# Antibody mutations against a mycobacterial tryptophanase

The target, tryptophanase from Mycobacterium (possibly just one domain of it): MSTSDEVTFAWALTTEAHELFTPRERAWICITLGAGDSTRVVEHLLNAIAKHELTLTDDLVDSAFDWFVGFMGTDKEPRLRALVKSLRSPPLTPPQTSADWLPRAQRVVRRVPRTR

The starting antibody Fv, numbered sequentially along each chain: VH: DVQLQESGPSLVKPSQTLSLTCSVTGDSITRSSYSWIRKFPGNRLEYMGFVSYNGNAYYNPSLKSRISITRDTSKNQYYLDLNSVTTEDTATYYCANRSGTYWGQGTLVTVSA VL: DIVLTQSPATLSVTPGNSVSLSCRASQSIDGYIHWYQQKSHESPRLLIKYVDFLQSGIPSRFSGSGSGTDFTLSINSVETEDFGMYFCQQRLRGISTFGGGTKLEIK

Here is the predicted structure of the unmutated complex.
């Protein structure tokens, strides 16, 4: 993940998790990002999110894994792997049954094609 | 809960444009990236392309200029247009978010004269 | 283009036995490998992201492993509801690709 992408990711995490932080912690986030230490902010945010069991969107969980891949082979890898694996996303929905398999009455609920 | 549902014709003639709609409920399509994927007879999956959360579209090179993926954020829908179809485009078409955690039910589209 | 080769194409197993499904990439994919299950007449179901990240709600008998170009989905003590198709997917950048699938069937 590039430094520009990491800053964008840090802000997205801050937005999702802002209710977890005191005014002092929010100030630290802003100051530390402004100083260019986006890696430190991302790790701090992910630790807080994991500790409070905050559910992230699937896209943010994917971004956390993209962030982590940059640390593979470093001494941080075991700690960061455990951290990103602990993140919560919404439960998967059950697989949907094909409309062609549904009973005739249920097939009537298929959407009518629309104009654009 | 987020739900996706495909809609459109089940039969398309060769050389026509296949047009499908995916309706998304339970969240705004501007919060995620959304994909079109198809399954051919014989259980082969092909990733067709996606529209990103900011509205940019990305396409499988094998479909080149035949494919268009667009969206309408006011209707919370995104669309597939596949031009100049042949019988080889007969497949079950799925919409899904890019993360692969939400899928529609799939819709079978048969291309036949 | 990154090609994913799944083997075997069909795997017959008696319930209670353990199996491993192979996915080989034509080039290194940096751990951007995901696994799906698809049963007859159902949409695909995501099982595992990023080699070994088991998705919420997926039974713990499913696990993933591998690195570089060689990846494995393992099912410990296969249950009757596990029969169906299994696909690997790479999502390194841009457009992803799927493997050809492995059919898991009752022996």
């Amino acid at each position: 993940m590039s430094t520009s992408d990491e800053v964008t990711f840090a802000w997205a995490l801050t937005t999702e998790a802002h209710e977890l932080f005191t005014p002092r912690e929010r100030a630290w986030i802003c100051i530390t990002l402004g100083a260019g230490d986006s890696t430190r902010v991302v790790e701090h945010l992910l630790n807080a999110i994991a500790k409070h069991e905050l559910t992230l969107t699937d896209d943010l969980v994917d971004s956390a894994f993209d962030w982590f891949v940059g640390f593979m082979g470093t001494d941080k890898e075991p700690r960061l792997r455990a951290l990103v694996k602990s993140l919560r996303s919404p439960p998967l929905t059950p697989p949907q049954t094909s409309a062609d398999w549904l009973p005739r009455a249920q097939r009537v609920v298929r959407r009518v094609p629309r104009t654009r | 809960d987020v739900q996706l549902q495909e809609s459109g014709p089940s039969l398309v003639k060769p050389s026509q444009t296949l047009s499908l709609t995916c309706s998304v409920t339970g969240d705004s399509i501007t919060r995620s990236s959304y994909s079109w994927i198809r399954k051919f007879p014989g259980n082969r999956l092909e990733y067709m392309g996606f529209v990103s959360y900011n509205g940019n579209a990305y396409y499988n090179p094998s479909l080149k200029s035949r494919i268009s993926i667009t969206r309408d954020t006011s209707k919370n829908q995104y669309y597939l247009d596949l031009n100049s179809v042949t019988t080889e485009d007969t497949a079950t078409y799925y919409c899904a978010n890019r993360s692969g955690t939400y899928w529609g039910q799939g819709t079978l589209v048969t291309v036949s004269a | 283009d990154i090609v994913l080769t799944q083997s075997p194409a069909t795997l017959s197993v008696t319930p209670g036995n353990s199996v491993s499904l192979s996915c080989r990439a034509s080039q290194s994919i940096d751990g951007y490998i995901h696994w799906y299950q698809q049963k007859s007449h159902e949409s695909p179901r995501l099982l595992i992201k990023y080699v070994d990240f088991l998705q919420s709600g997926i039974p713990s008998r499913f696990s993933g492993s591998g690195s570089g170009t060689d990846f494995t989905l393992s099912i410990n003590s296969v249950e009757t509801e596990d029969f169906g198709m299994y696909f690997c997917q790479q999502r390194l950048r841009g457009i992803s690709t799927f493997g050809g699938g492995t059919k898991l069937e009752i022996k």

Every structure and binding effect described here was predicted by computer, and none was measured.

## Heavy CDR3 and light CDR2

Heavy N97E, in CDR3, was predicted to destabilize the complex severely. The asparagine had only grazed target D58, and the mutant gave no reliable pose. A glutamate here may be repelled by target D58 and D59. The starting design remained the parent.

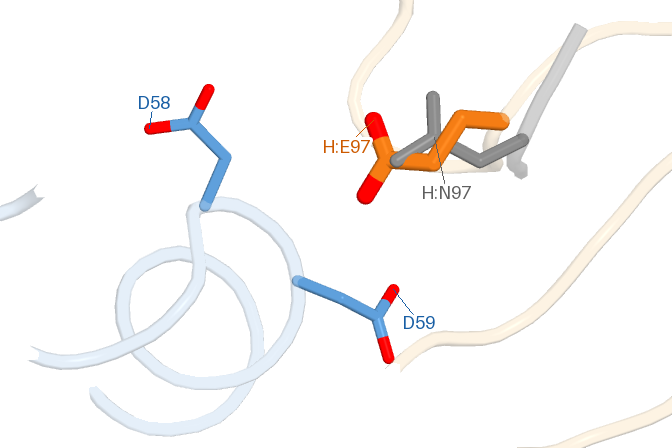
Heavy N97E near target D58 and D59, with the old side chain in gray, the new one in orange and target residues in blue. Only one of the repeated predictions is pictured each time, with dashes for its possible hydrogen bonds; the text goes by what most predictions agree on, which may be fewer bonds.

With light D52T, in CDR2, the modelled interaction got much weaker. The aspartate had formed a salt bridge with target R81, which a neutral threonine cannot do. That loss is a plausible cause, although the mutant's placement was too uncertain to confirm it.

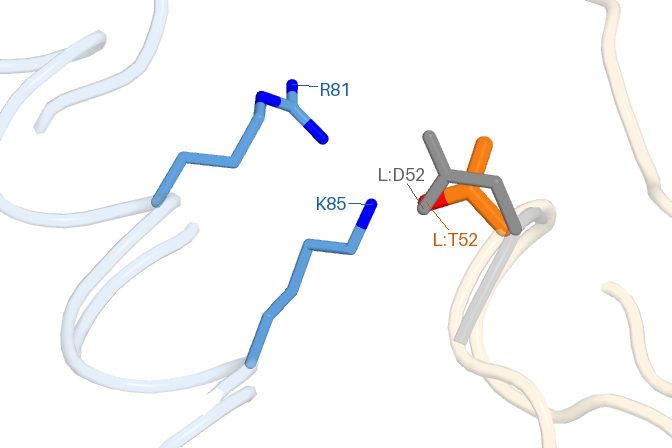
Light D52T, laid onto the parent's pose, with target R81 and K85.

Next door, light F53W was predicted to be harmful. The phenylalanine had rested against target F65 and K85. The mutant settled into no convincing pose, perhaps because the larger ring fitted that surface poorly.

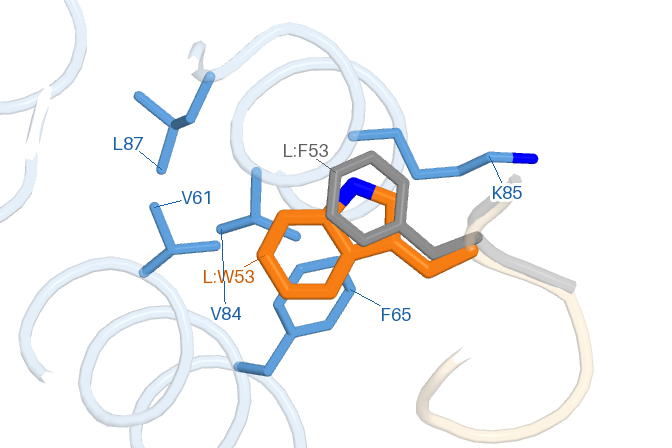
Light F53W, laid onto the parent's pose, with target V61, F65, V84, K85 and L87.

Heavy T101R, in CDR3, was predicted to stabilize the complex. The threonine had hydrogen-bonded to target D58 and leaned on D58 and L92. Arginine kept the L92 contact, formed a salt bridge with D58 and reached far enough to hydrogen-bond to target S89 and the backbone of P90. The pose also shifted, giving heavy S99 a hydrogen bond to D58, so the benefit need not have come from charge. This mutant became the parent.

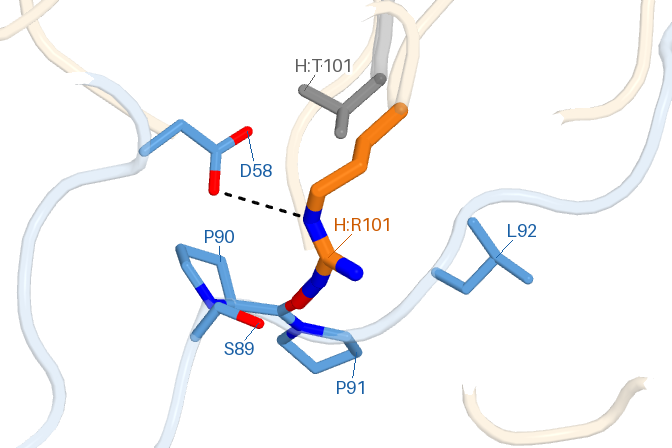
Heavy T101R with target D58, S89, P90, P91 and L92.

## The CDR1 loops and heavy CDR2

Heavy S32R, in CDR1, made the modelled interaction weaker. The serine had lightly touched target T57, D58 and D59, whereas arginine formed a salt bridge with D58 and lay against D59. But the antibody moved, and heavy S33 lost its hydrogen bond to D59 while heavy R31 came away from T57. The long side chain may have cost its neighbours more than it contributed.

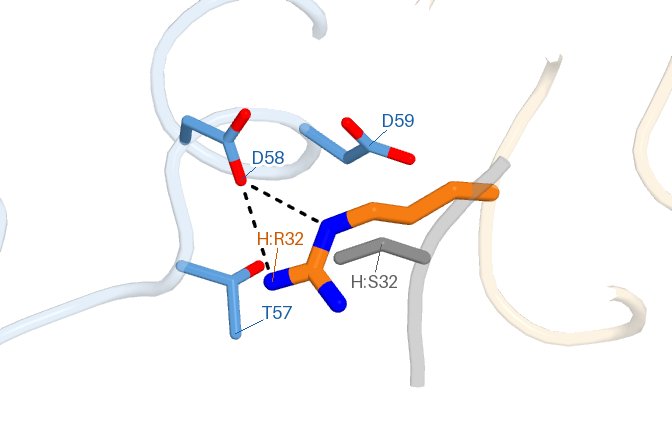
Heavy S32R with target T57, D58 and D59.

Light D30G, in CDR1, was predicted to be helpful. The aspartate had just brushed target V69, and glycine made no lasting contact. Far away, heavy Q105 gained a contact with target S98. Removing a charge beside a hydrophobic residue may have helped, but the contacts offer no clear explanation. The mutation was carried forward.

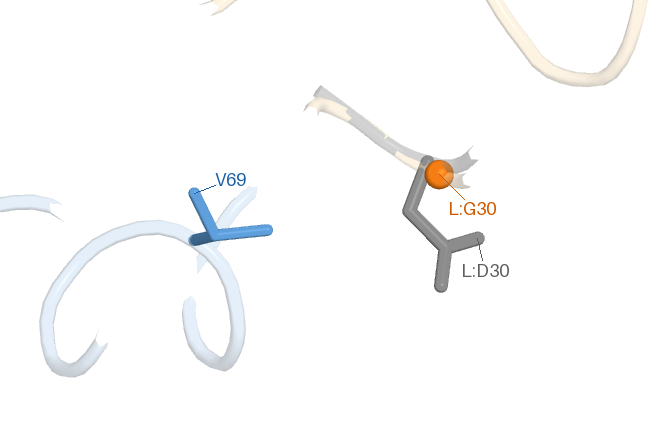
Light D30G with target V69.

Heavy Y53V, in CDR2, was predicted to be harmless, with no real gain either. Tyrosine and valine both only skimmed target D59, suggesting that the aromatic ring contributed little. The parent kept its tyrosine.

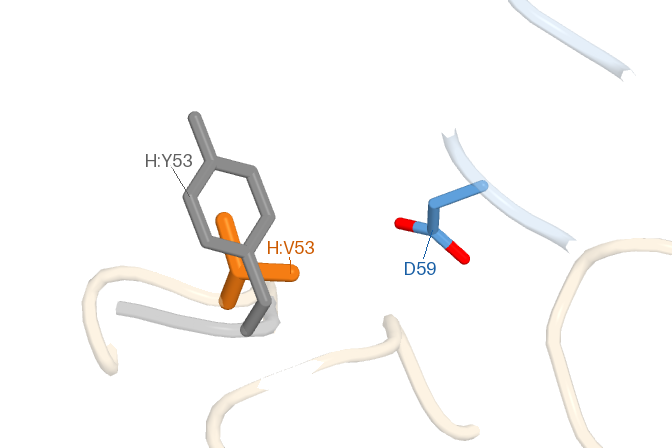
Heavy Y53V with target D59.

## Around target D58 and the edges of the interface

Heavy R101I left the modelled interaction essentially unchanged. The arginine's salt bridge with target D58, its hydrogen bond to the P90 backbone and its contact with L92 gave way to a faint touch on D58. The antibody took a different pose, which may have compensated. Arginine stayed, although its salt bridge appeared dispensable.

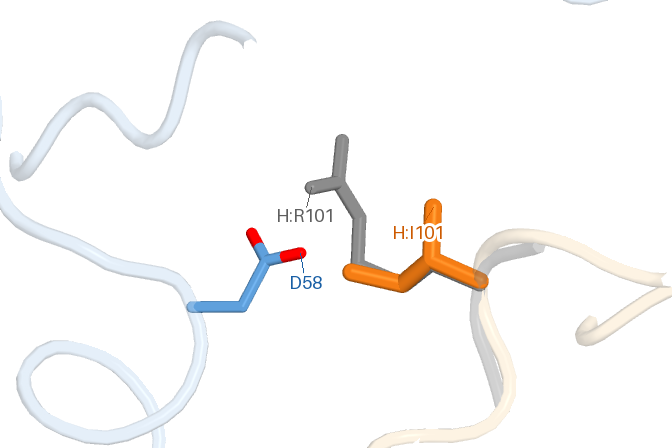
Heavy R101I and target D58, with the parent laid onto the mutant's pose.

Light R93F, in CDR3, was predicted to destabilize the complex. Neither residue made steady contact with the target, so any effect was probably indirect. The pose shifted and framework backbone hydrogen bonds disappeared, from heavy L4 and W103 to target Q96 and from light H41 to target S98. The mutation was dropped.

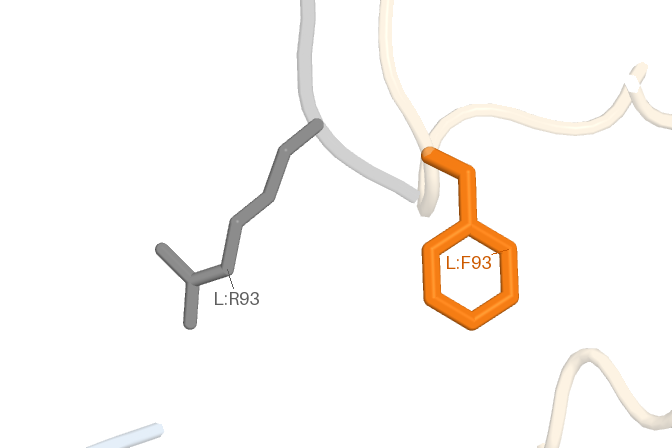
Light R93F, with the parent laid onto the mutant's pose and no target residue close enough to draw.

The modelled interaction got stronger with heavy S32N. Where serine had grazed target T57 and D59, asparagine hydrogen-bonded to the backbone of D58 and D59 and nestled against D59. Its amide seems to reach the main chain without the bulk of the arginine tried earlier. As the pose adjusted, heavy Y102 met target L92, and light Y50 gained a hydrogen bond to target D66 while light Y32 lost one. This became the new parent.

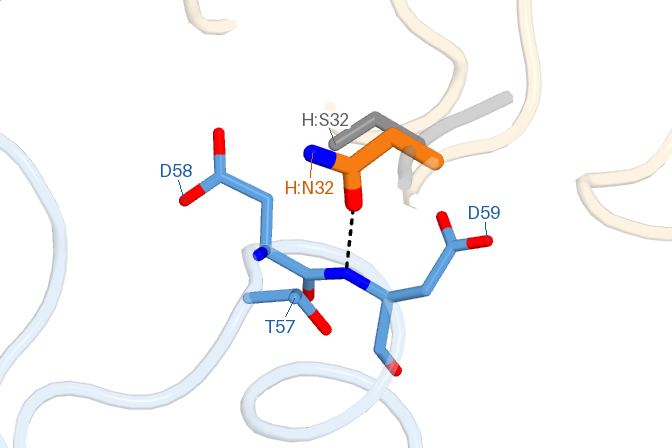
Heavy S32N with target T57, D58 and D59.

Heavy R101I, repeated on this parent, was predicted to make little difference. Isoleucine again gave up the salt bridge and the P90 hydrogen bond, and hardly reached target D58. In the shifted pose, light Y32 and Y50 gained hydrogen bonds to target D66 and D62 respectively, possibly offsetting the losses. Arginine was retained.

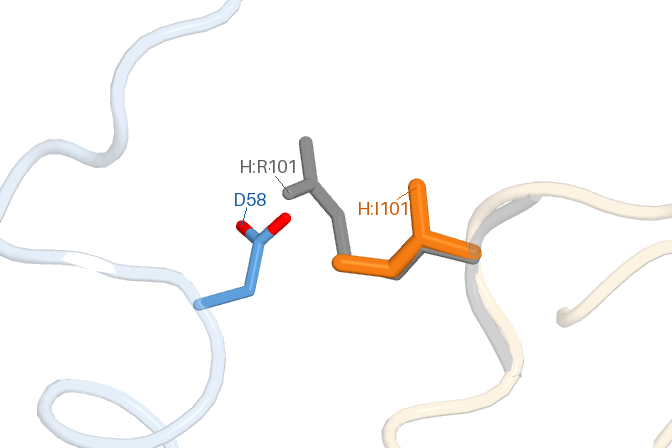
Heavy R101I near target D58, with the parent laid onto the mutant's pose.

Heavy Y34W, in CDR1, was predicted to be harmful. Neither ring had a persistent target contact, but the pose moved. Heavy N32 no longer lay against target D59 and light Y50 lost its hydrogen bond to D66, although other hydrogen bonds formed. The bigger ring may have displaced its neighbours, and the parent stayed as it was.

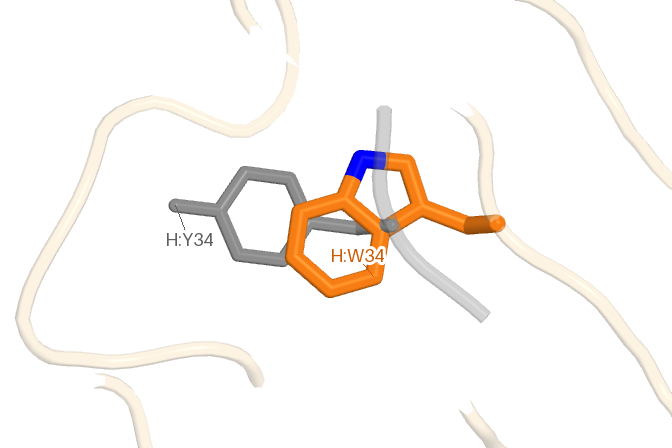
Heavy Y34W, with no target residue close enough to draw.

## The light chain along the target's F65 helix

Light Y50R, in CDR2, was predicted to destabilize the complex strongly. The tyrosine had covered target F65, D66 and V69 while hydrogen-bonding to D66 and the backbone of D62. In a different pose, arginine formed a salt bridge with D62 but kept only F65 from that patch. An extra charge pair seems a poor substitute for a ring that fits both the polar and hydrophobic parts of this helix.

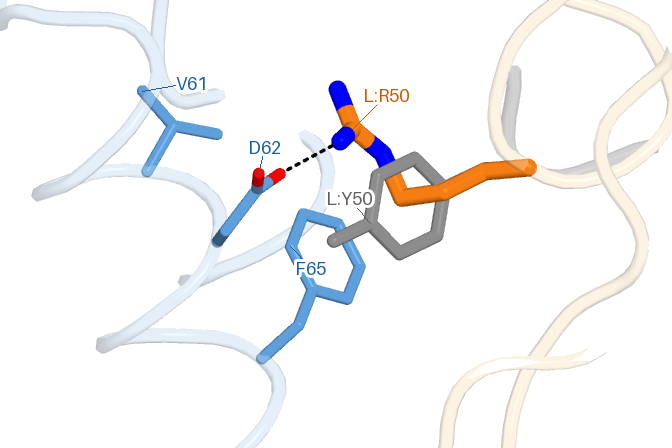
Light Y50R with target V61, D62 and F65, the parent laid onto the mutant's pose.

For light Y32K, in CDR1, the modelled interaction got stronger. Tyrosine had hydrogen-bonded to the backbone of target D66 and lain against D66 and V69. Lysine lost the hydrogen bond but stayed against both residues as the pose shifted. Its positive charge may suit the acidic surroundings, though no salt bridge appeared and the contacts alone do not explain the gain. The mutation was kept.

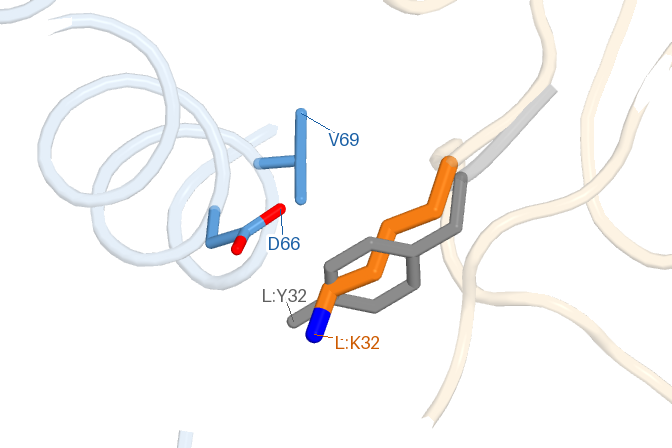
Light Y32K with target D66 and V69, the parent laid onto the mutant's pose.

Light F53W, tried on the updated parent, was predicted to be harmful. Phenylalanine by now sat among target F65, F68, R81 and V84. Tryptophan kept F65 but traded the others for V61 and K85, and light K49 lost its contact with F65. As in the earlier attempt, the larger ring probably could not occupy the same spot.

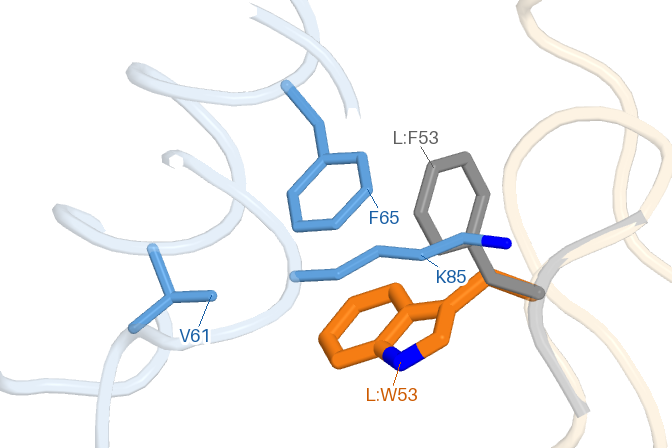
Light F53W with target V61, F65 and K85, the parent laid onto the mutant's pose.

## What the target wants

The best design carried heavy S32N + T101R and light D30G + Y32K. Its predicted complex was much more favorable than the starting one, with a confidently modelled interface.

Its sequence: VH: DVQLQESGPSLVKPSQTLSLTCSVTGDSITRNSYSWIRKFPGNRLEYMGFVSYNGNAYYNPSLKSRISITRDTSKNQYYLDLNSVTTEDTATYYCANRSGRYWGQGTLVTVSA VL: DIVLTQSPATLSVTPGNSVSLSCRASQSIGGKIHWYQQKSHESPRLLIKYVDFLQSGIPSRFSGSGSGTDFTLSINSVETEDFGMYFCQQRLRGISTFGGGTKLEIK

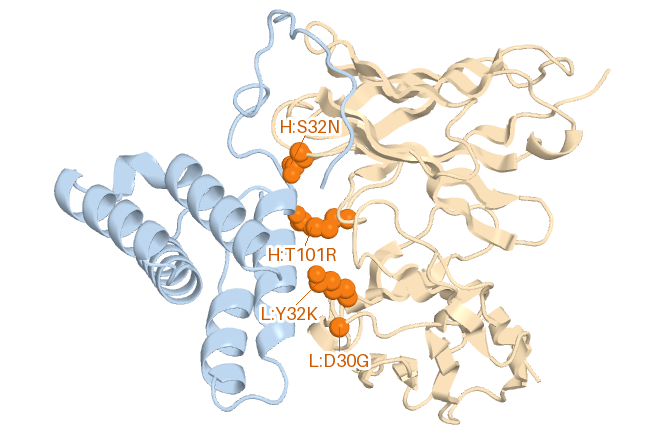
The whole final complex, with the target in pale blue, the antibody in pale orange and the mutated side chains as orange spheres.

Around target D58 and D59, the predictions favored compact, neutral hydrogen-bonding residues at heavy N32 and N97, with heavy S33 also bonding to D59. Heavy 101 was more tolerant: arginine beat threonine, but isoleucine did about as well.

On the surface around target F65, they favored tyrosine at light 50 and phenylalanine at light 53, with lysine at light 32 and glycine at light 30 nearby. An acidic residue at light 52 was preferred opposite target R81. Salt bridges from heavy R31 to target E16 and from light R91 to target D62 were also present in the final model, but those positions were never mutated.

The predictions argued against a negative charge at heavy 97, tryptophan at light 53 or heavy 34, and phenylalanine at light 93. They also disfavored arginine at heavy 32 or light 50, where a new salt bridge with this acidic target came at the expense of existing contacts.